Mutating a minibinder against pancreas/duodenum homeobox protein 1

Target, pancreas/duodenum homeobox protein 1 from Thermodesulfobacteriota (possibly a single domain): MSNYHTVFNKELLLSVFPPERTDEFFEALFGGAEEGAYDIELSFVQGSEDQLEFSLDLLQRQGKCLVCSLTYGLPQVFSRHPIININKMVKELLLAVNKDSSTAKWKLNNTQEISKQKHSIPLIVTF

Starting binder, the first working design: NLTEIKIESLADLIIRHIKKLEKAVKKVKNGEVKEKLISIVEKMKKLFTRILEKLKNDKKATVEQIELIEELVEQNTEKVLEIIKKAAN

Predicted starting complex, target first:
């Protein structure tokens, strides 16, 4: 139970959301990766018997303006975007802890400003 | 064609939302906060302009892509307006 931090290590999280997916998203959405102001990174926050919290971290790229880049609208877009594919991410994350994804639910919470260089979109998985 | 009509609709949407943001920033009383918000809104306008130019020049642009950008702009504007209104207090 309390070993979630061991399971959700950097190697696993990168396999679930590889860095290459960020520019694929910008290509699909804006027609070019050069308009992307951030890298998207999956991280683990905490877990309990029936809930896991992850974060989709938006990390400002050098020379870009994160606060200017529409991040507060991303939860609605990420929820439906086939390249981000939250359903697949949740399935893979639950499989890693031997939980059944067929009855699990997830939601994305509102974008939070952590710093000028980092925004967070919480991903809550209930199982 | 349908894609061109959708791009013009997106441009109109962006203009309306930028005007809402500009009106909200005018109500901010703290001069330093106001200047920062003006700068942020100006950078957002520049981003929207580049996105619209790219969509007009990109022969692969799709209705689905444009509709997702519309959703992004709408949802972002709602949240940024809330932030600006709180800063006005």
């Amino acid at each position: 139970m309390s070993n979630y931090h061991t399971v959700f290590n950097k190697e696993l999280l990168l396999s679930v959301f590889p860095p290459e997916r960020t520019d694929e998203f910008f290509e699909a959405l804006f027609g070019g990766a050069e308009e992307g102001a951030y890298d998207i990174e999956l991280s683990f926050v905490q877990g309990s018997e029936d809930q896991l919290e992850f974060s989709l971290d938006l990390l400002q790229r050098q020379g870009k303006c994160l606060v200017c880049s529409l991040t507060y609208g991303l939860p609605q877009v990420f929820s439906r975007h086939p390249i981000i594919n939250i359903n697949k991410m949740v399935k893979e994350l639950l499989l890693a802890v031997n939980k059944d994804s067929s009855t699990a639910k997830w939601k994305l919470n509102n974008t939070q400003e952590i710093s000028k260089q980092k925004h967070s979109i919480p991903l809550i998985v209930t199982f | 064609n349908l894609t061109e009509i959708k791009i013009e609709s997106l441009a109109d949407l962006i203009i309306r939302h930028i005007k809402k943001l500009e009106k909200a920033v005018k109500k901010v009383k703290n001069g330093e906060v106001k200047e920062k918000l003006i700068s942020i809104v100006e950078k957002m306008k520049k981003l929207f302009t580049r996105i619209l130019e790219k969509l007009k020049n990109d022969k692969k642009a799709t209705v689905e892509q444009i509709e997702l950008i519309e959703e992004l702009v709408e949802q972002n504007t709602e949240k940024v307006l809330e932030i600006i209104k709180k800063a006005a207090n």

All structures and outcomes here are computed predictions about the interface, not measurements.

1. Is the candidate with L47A and I69V a better binder than the working design? Prediction: no, a much poorer one. In binder helix 2, A47 still touches target L70, but with far less side chain. In helix 3, V69 loses isoleucine's contacts with target L29 and F30, and binder Q65 also lets go of L29. Shrinking both side chains probably leaves this nonpolar patch poorly covered.

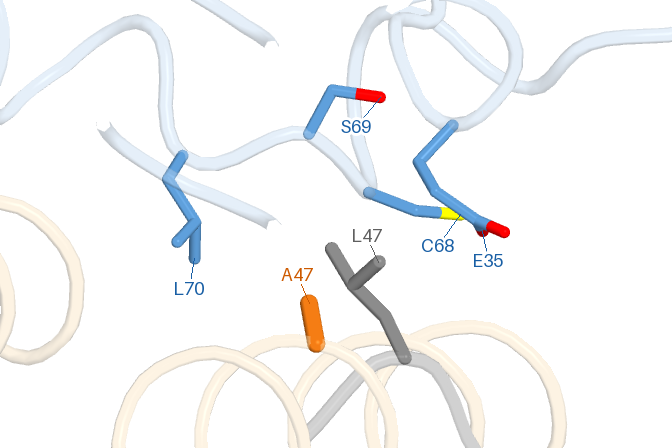
L47A beside target E35, C68, S69 and L70, with the old side chain gray, the new one orange and target residues blue. Dashes in these pictures mark polar contacts in a single prediction; the discussion ignores those that don't recur across predictions.

2. True or false: the candidate with I69V and I83L binds about as well as the working design? Prediction: true. V69 again loses target L29 and F30, and L83 in helix 3 loses target Y72, while binder L47 gains target F30. Since I69V is tolerated here, L47A is the likelier cause of the previous loss.

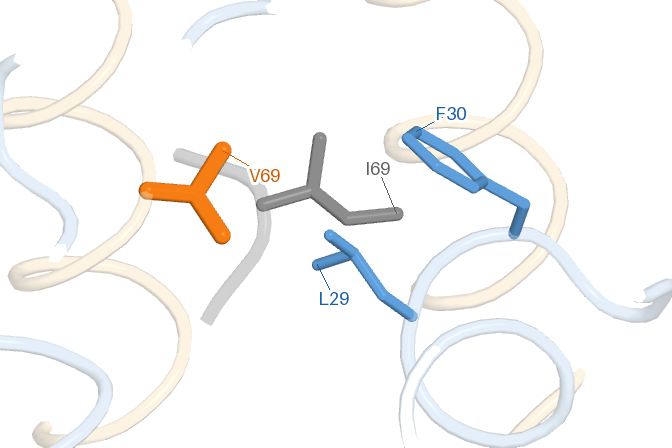
I69V with target L29 and F30.

3. Do Q65R and N76M, both in helix 3, make binding stronger, weaker or no different? Prediction: much weaker. R65 hydrogen-bonds to the target backbone at A28 and L29 but lacks glutamine's packing against L29. M76 keeps target L70 but loses Y72, including a backbone hydrogen bond that methionine's side chain cannot donate. Either mutation could be responsible.

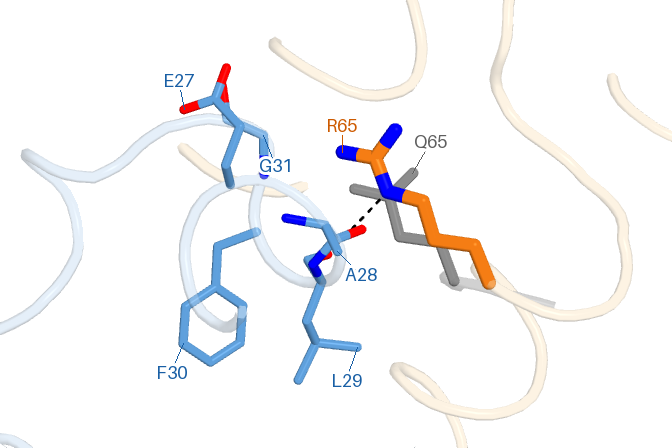
Q65R with target residues E27 through G31.

4. Do E71Y and N76I help or harm binding? Prediction: they harm it greatly. Binder E71 lay against target Q76, and binder N76 against target L70 and Y72. The candidate has no reliable modelled position on the target, so contacts cannot show which mutation matters.

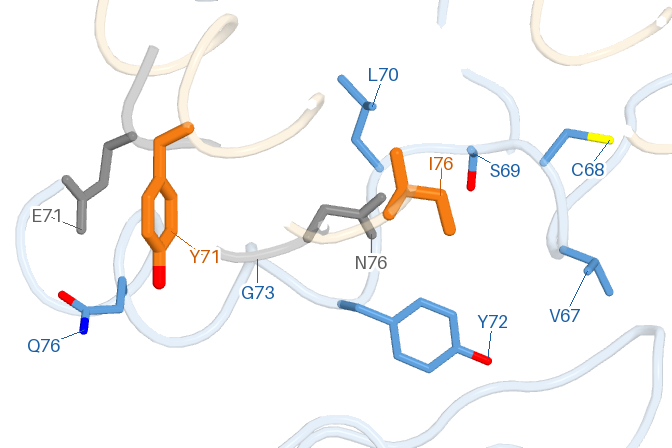
N76I and E71Y near target L70, Y72, G73 and Q76.

5. With I18V and L47F, is the binder better, worse or equivalent? Prediction: better. Position 18, in helix 1, makes no lasting target contact with either side chain. F47 keeps target L70 and adds F30, suggesting that an aromatic ring spans these nonpolar residues better than leucine does, though L47F is not tested alone. Both mutations enter the working design.

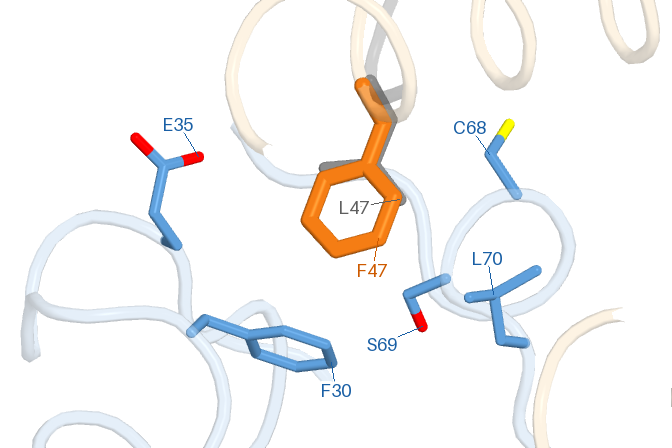
L47F among target F30, E35, C68, S69 and L70.

6. Do K43L and I51H, both in helix 2, compromise binding? Prediction: yes, severely. Binder K43 rested on target C65 and C68, and binder I51 on target F30 and E35. The candidate cannot be placed with confidence. A polar histidine may suit F30 poorly, but that is only an inference.

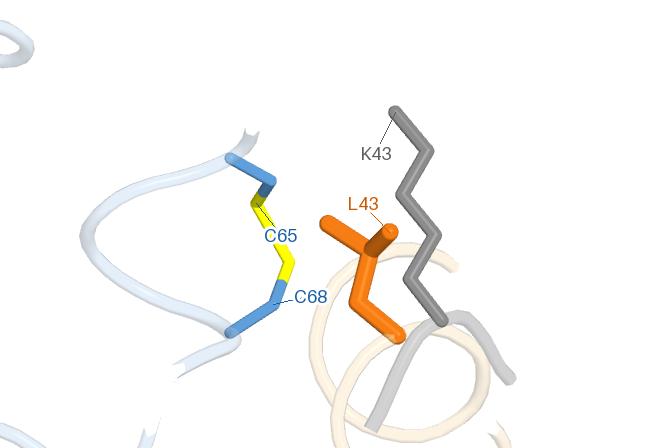
K43L, laid onto the earlier design's pose, with target C65 and C68.

7. Does the candidate with F47H and E71L outperform the working design? Prediction: no, they are on par. H47 exchanges packing on target F30 and L70 for a hydrogen bond to the backbone of target E35. L71 gives up a salt bridge with target R80 but lies against target Q76, V77 and R80. Gains may offset losses, and the working design keeps F47 and E71.

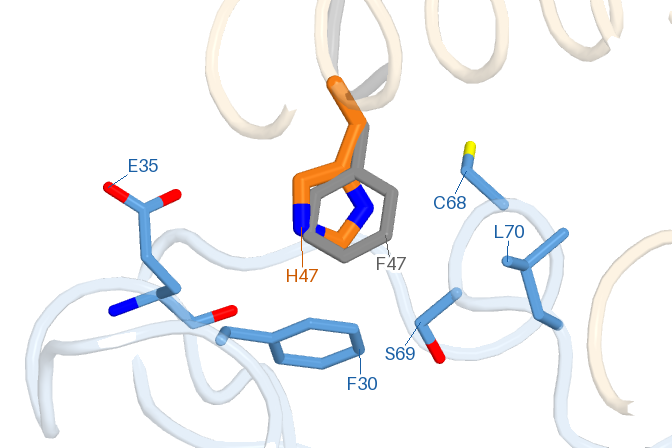
F47H near target F30, E35 and L70.

8. True or false: R50E and K54R, in helix 2, leave binding about the same? Prediction: false, it is far worse. E50 loses arginine's salt bridge with target E35, and R54 pairs with only E35 where lysine also reached target E34. Putting a negative charge near these glutamates is the likeliest problem.

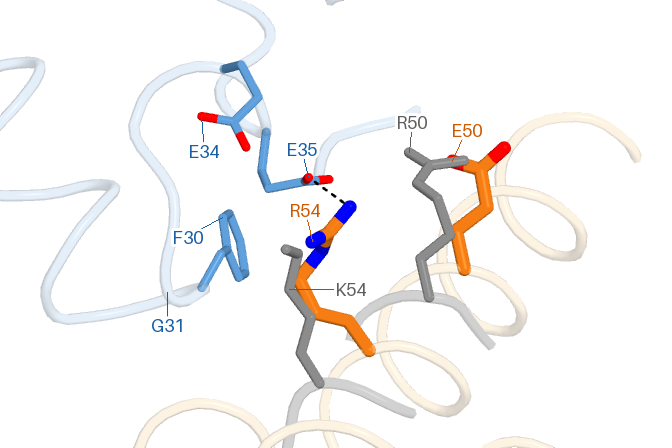
K54R and R50E with target F30, G31, E34 and E35.

9. Where do K43F and L72T belong: stronger, weaker or unchanged? Prediction: much weaker. Binder K43 touched target C65 and C68, while binder L72, in helix 3, nestled among target F30, L70, G73, L74 and V77. No dependable bound arrangement emerges. Small, polar threonine probably fills that hollow badly, although F43 may contribute.

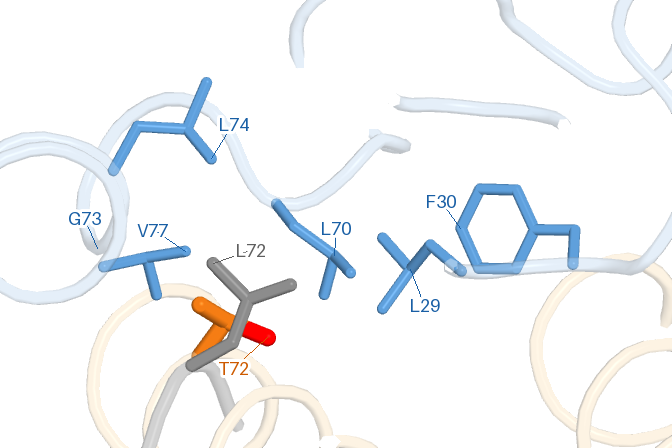
L72T among target F30, L70, G73, L74 and V77.

10. Are K54M and I69N a help or a harm? Prediction: a large harm. M54 still touches target E35 but, being uncharged, forms no salt bridge with it or with E34. N69 stays against target L29 and adds a backbone hydrogen bond. That bond apparently cannot repay the lost charge pairing, the new polarity beside a leucine, or both.

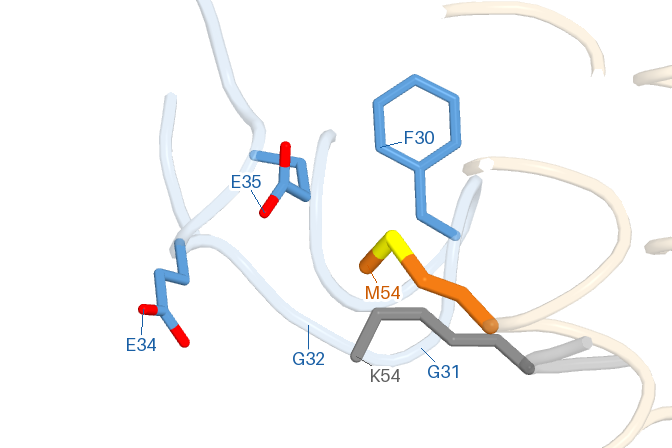
K54M near target F30, G31, E34 and E35.

11. How does the candidate with E71R and L72R rate: better, worse or equivalent? Prediction: far worse. Its placement on the target is uncertain. Binder E71 paired with target R80, which an arginine would be expected to repel, and R72 brings a charge to the nonpolar hollow that leucine filled.

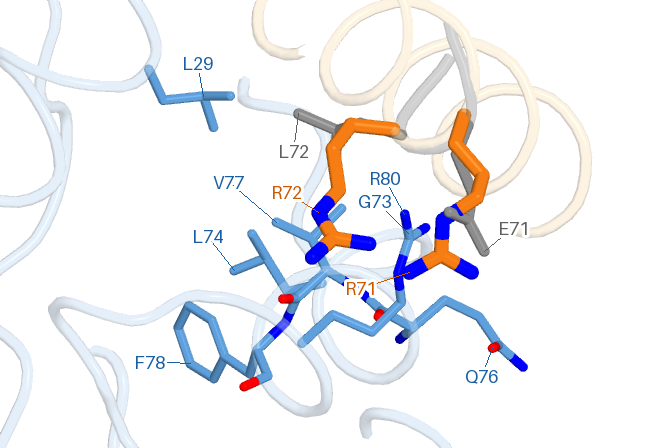
L72R and E71R, laid onto the earlier design's pose, near target L74, Q76, V77 and R80.

12. Is binding compromised by F48M and L68M? Prediction: no, it improves. In helix 3, L68 only grazed the target, whereas M68 settles against target R80 and H81. In helix 2, M48 keeps phenylalanine's contact with target L70, and nearby binder M44 gains target V67 and L70. Methionine's reach and flexibility may allow a closer fit, though the credit cannot be divided. Both mutations join the working design.

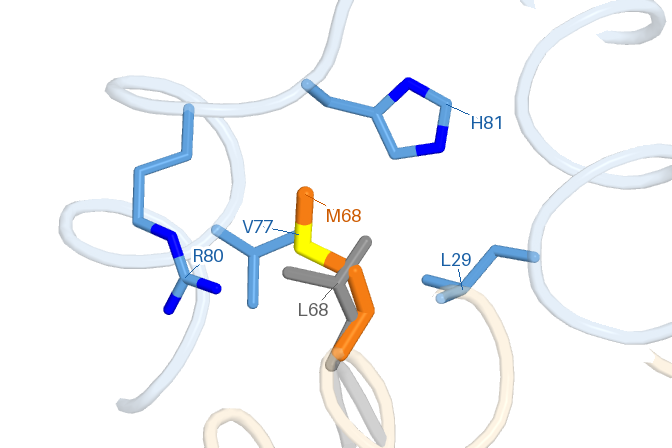
L68M with target L29, V77, R80 and H81.

13. Is the binder better with Q65R and L72R? Prediction: no, it is much poorer. R65 keeps the backbone hydrogen bonds to target A28 and L29 but stops packing against L29. R72 bonds to the target backbone at S69 and L70 but loses F30. These bonds probably cannot pay for placing a charge among nonpolar residues, though Q65R may share the blame.

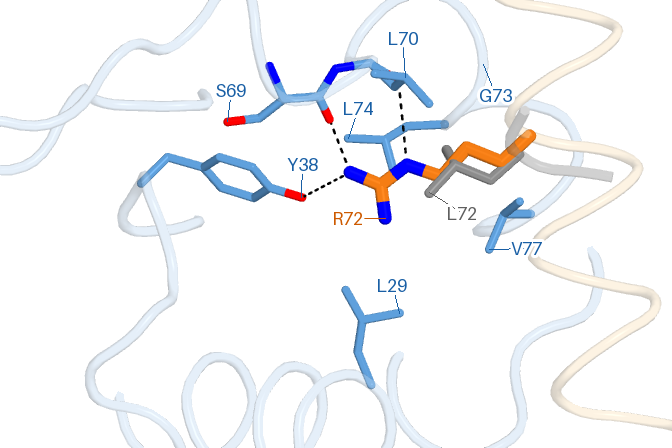
L72R near target S69, L70, G73, L74 and V77.

14. True or false: the candidate with F47T and M48R matches the working design? Prediction: false, it binds far worse. T47 loses target F30, S69 and L70 and merely brushes C68, while R48 hardly reaches L70. Binder M44 loses target L70 too. A short polar residue and a charged one seem poor cover for this leucine.

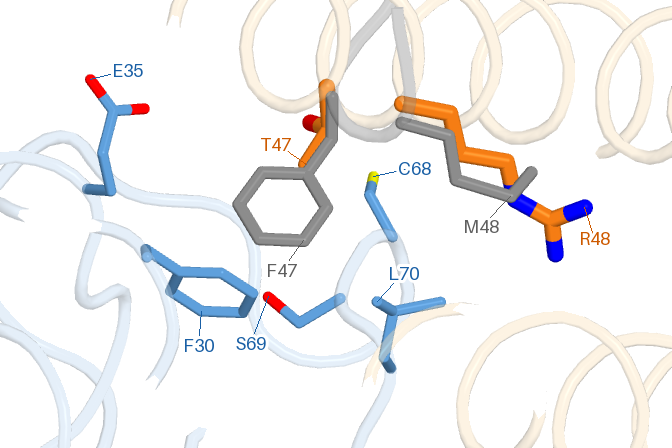
F47T and M48R near target F30, C68, S69 and L70.

15. Do F47W and E71S strengthen binding, weaken it or leave it unchanged? Prediction: essentially unchanged. W47 covers target F30, S69 and L70 just as phenylalanine does, so the site appears to accept a larger ring. S71 has little contact with target Q76, suggesting that glutamate is dispensable here. Neither mutation is kept.

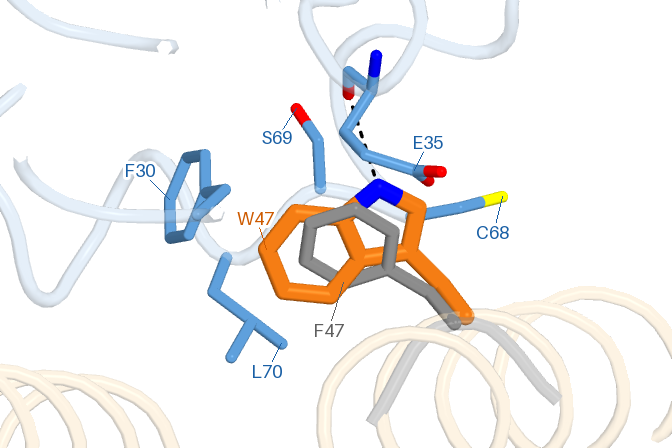
F47W among target F30, S69 and L70.

16. Do K54Y and N76T help or harm? Prediction: neither, really. Y54 gives up the salt bridges with target E34 and E35, but lies along target L29, F30 and G31 and hydrogen-bonds to the backbone of E27. T76 loses target Y72 but bonds to the target backbone at L70 and G73. The new contacts seem to compensate, and the working design stands.

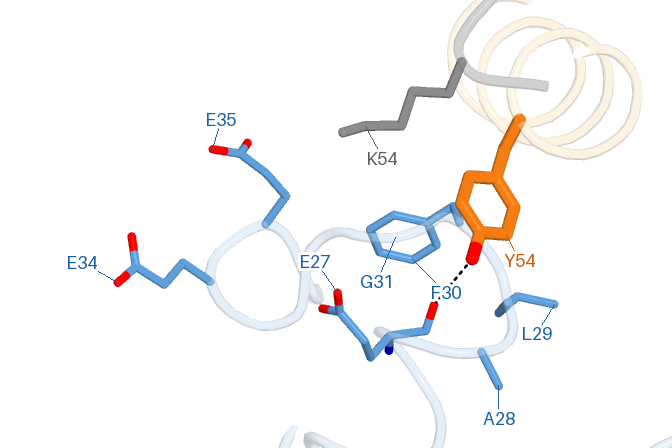
K54Y with target E27, L29, F30, G31, E34 and E35.

17. Is the candidate with I51F and K54I better, worse or equivalent? Prediction: worse. F51 keeps target F30 and trades E35 for L70. I54 touches target F30 and E35 but forms neither salt bridges nor tyrosine's hydrogen bond. Binder L72 also loses target F30, perhaps crowded out by the new ring.

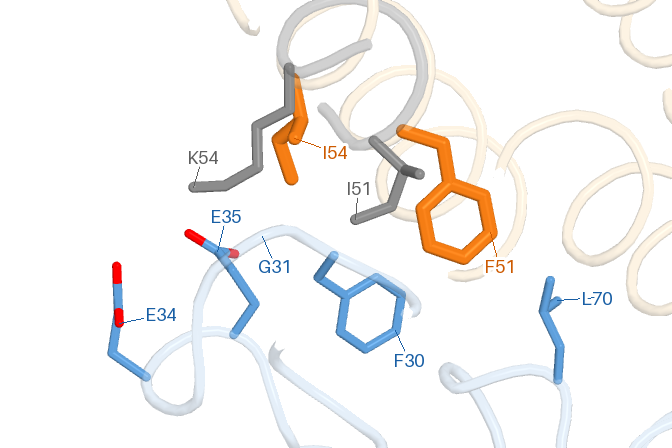
K54I and I51F near target F30, E34, E35 and L70.

18. Do I51L and Q75N compromise binding? Prediction: no, the candidate matches the working design. L51 keeps target F30 while losing E35. In helix 3, N75 stays against target G73 and Q76 and adds a hydrogen bond to Q76. Both mutations preserve side-chain character, which may explain the tolerance. Neither is carried forward.

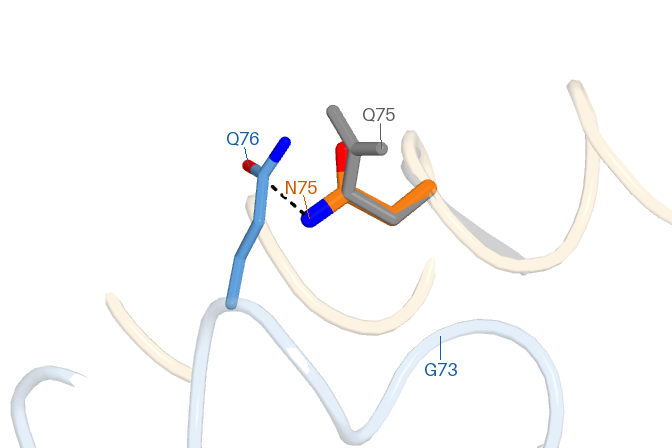
Q75N with target G73 and Q76.

19. Do M48F and L72S give a better binder? Prediction: no, a poorer one. F48 touches target L70 as methionine does, but binder M44 loses target V67 and L70. S72 hydrogen-bonds to the backbone of target L70 yet gives up packing on F30, L70, L74 and V77. The emptied hollow probably costs binding, and undoing F48M may add to the loss.

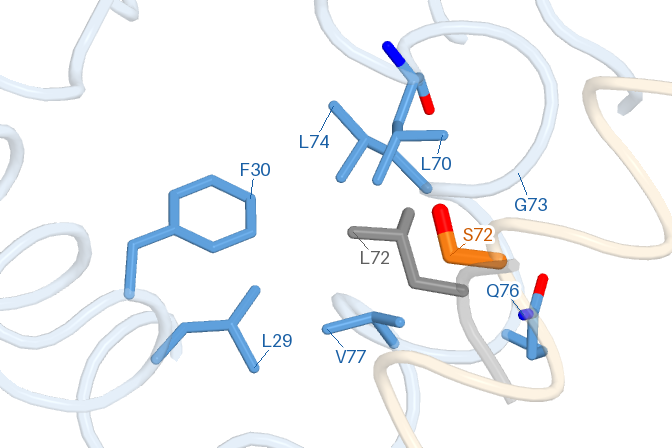
L72S among target F30, L70, G73, L74 and V77.

The best design overall is candidate 12, carrying I18V, L47F, F48M and L68M. It has a confidently modelled interface and is predicted to bind far better than the starting binder.

Final binder: NLTEIKIESLADLIIRHVKKLEKAVKKVKNGEVKEKLISIVEKMKKFMTRILEKLKNDKKATVEQIEMIEELVEQNTEKVLEIIKKAAN

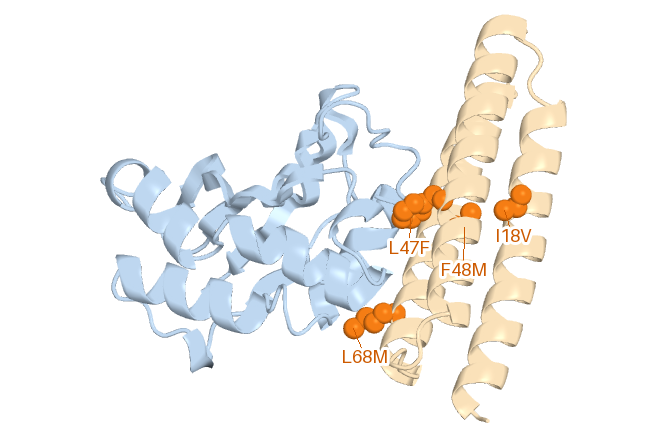
The whole final complex, with the target pale blue, the binder pale orange and side chains that differ from the start as orange spheres.

The predictions favor a binder whose helices 2 and 3 cover the nonpolar patch around target F30 and L70. They favor leucine at binder position 72, since every candidate replacing it fares worse, and a ring at 47: phenylalanine, with tryptophan or histidine tolerated in the pairs tried. Methionines at 48 and 68 are favored together, meeting target L70 and target R80 and H81 respectively, and isoleucine or leucine suits 51.

Around this core, the predictions favor binder R50 and K54 facing target E34 and E35, with tyrosine a possible alternative at 54. They also favor keeping binder Q65 against target L29 and a small polar residue, asparagine or threonine, at 76. Position 71 accepts leucine or serine, and 75 accepts asparagine.

Because mutations come in pairs, the warnings are inferences. The predictions argue against small or charged side chains at 72, small ones at 47, arginine at 48, an acid at 50, and nonpolar replacements at 54 or 76 that cannot form polar bonds.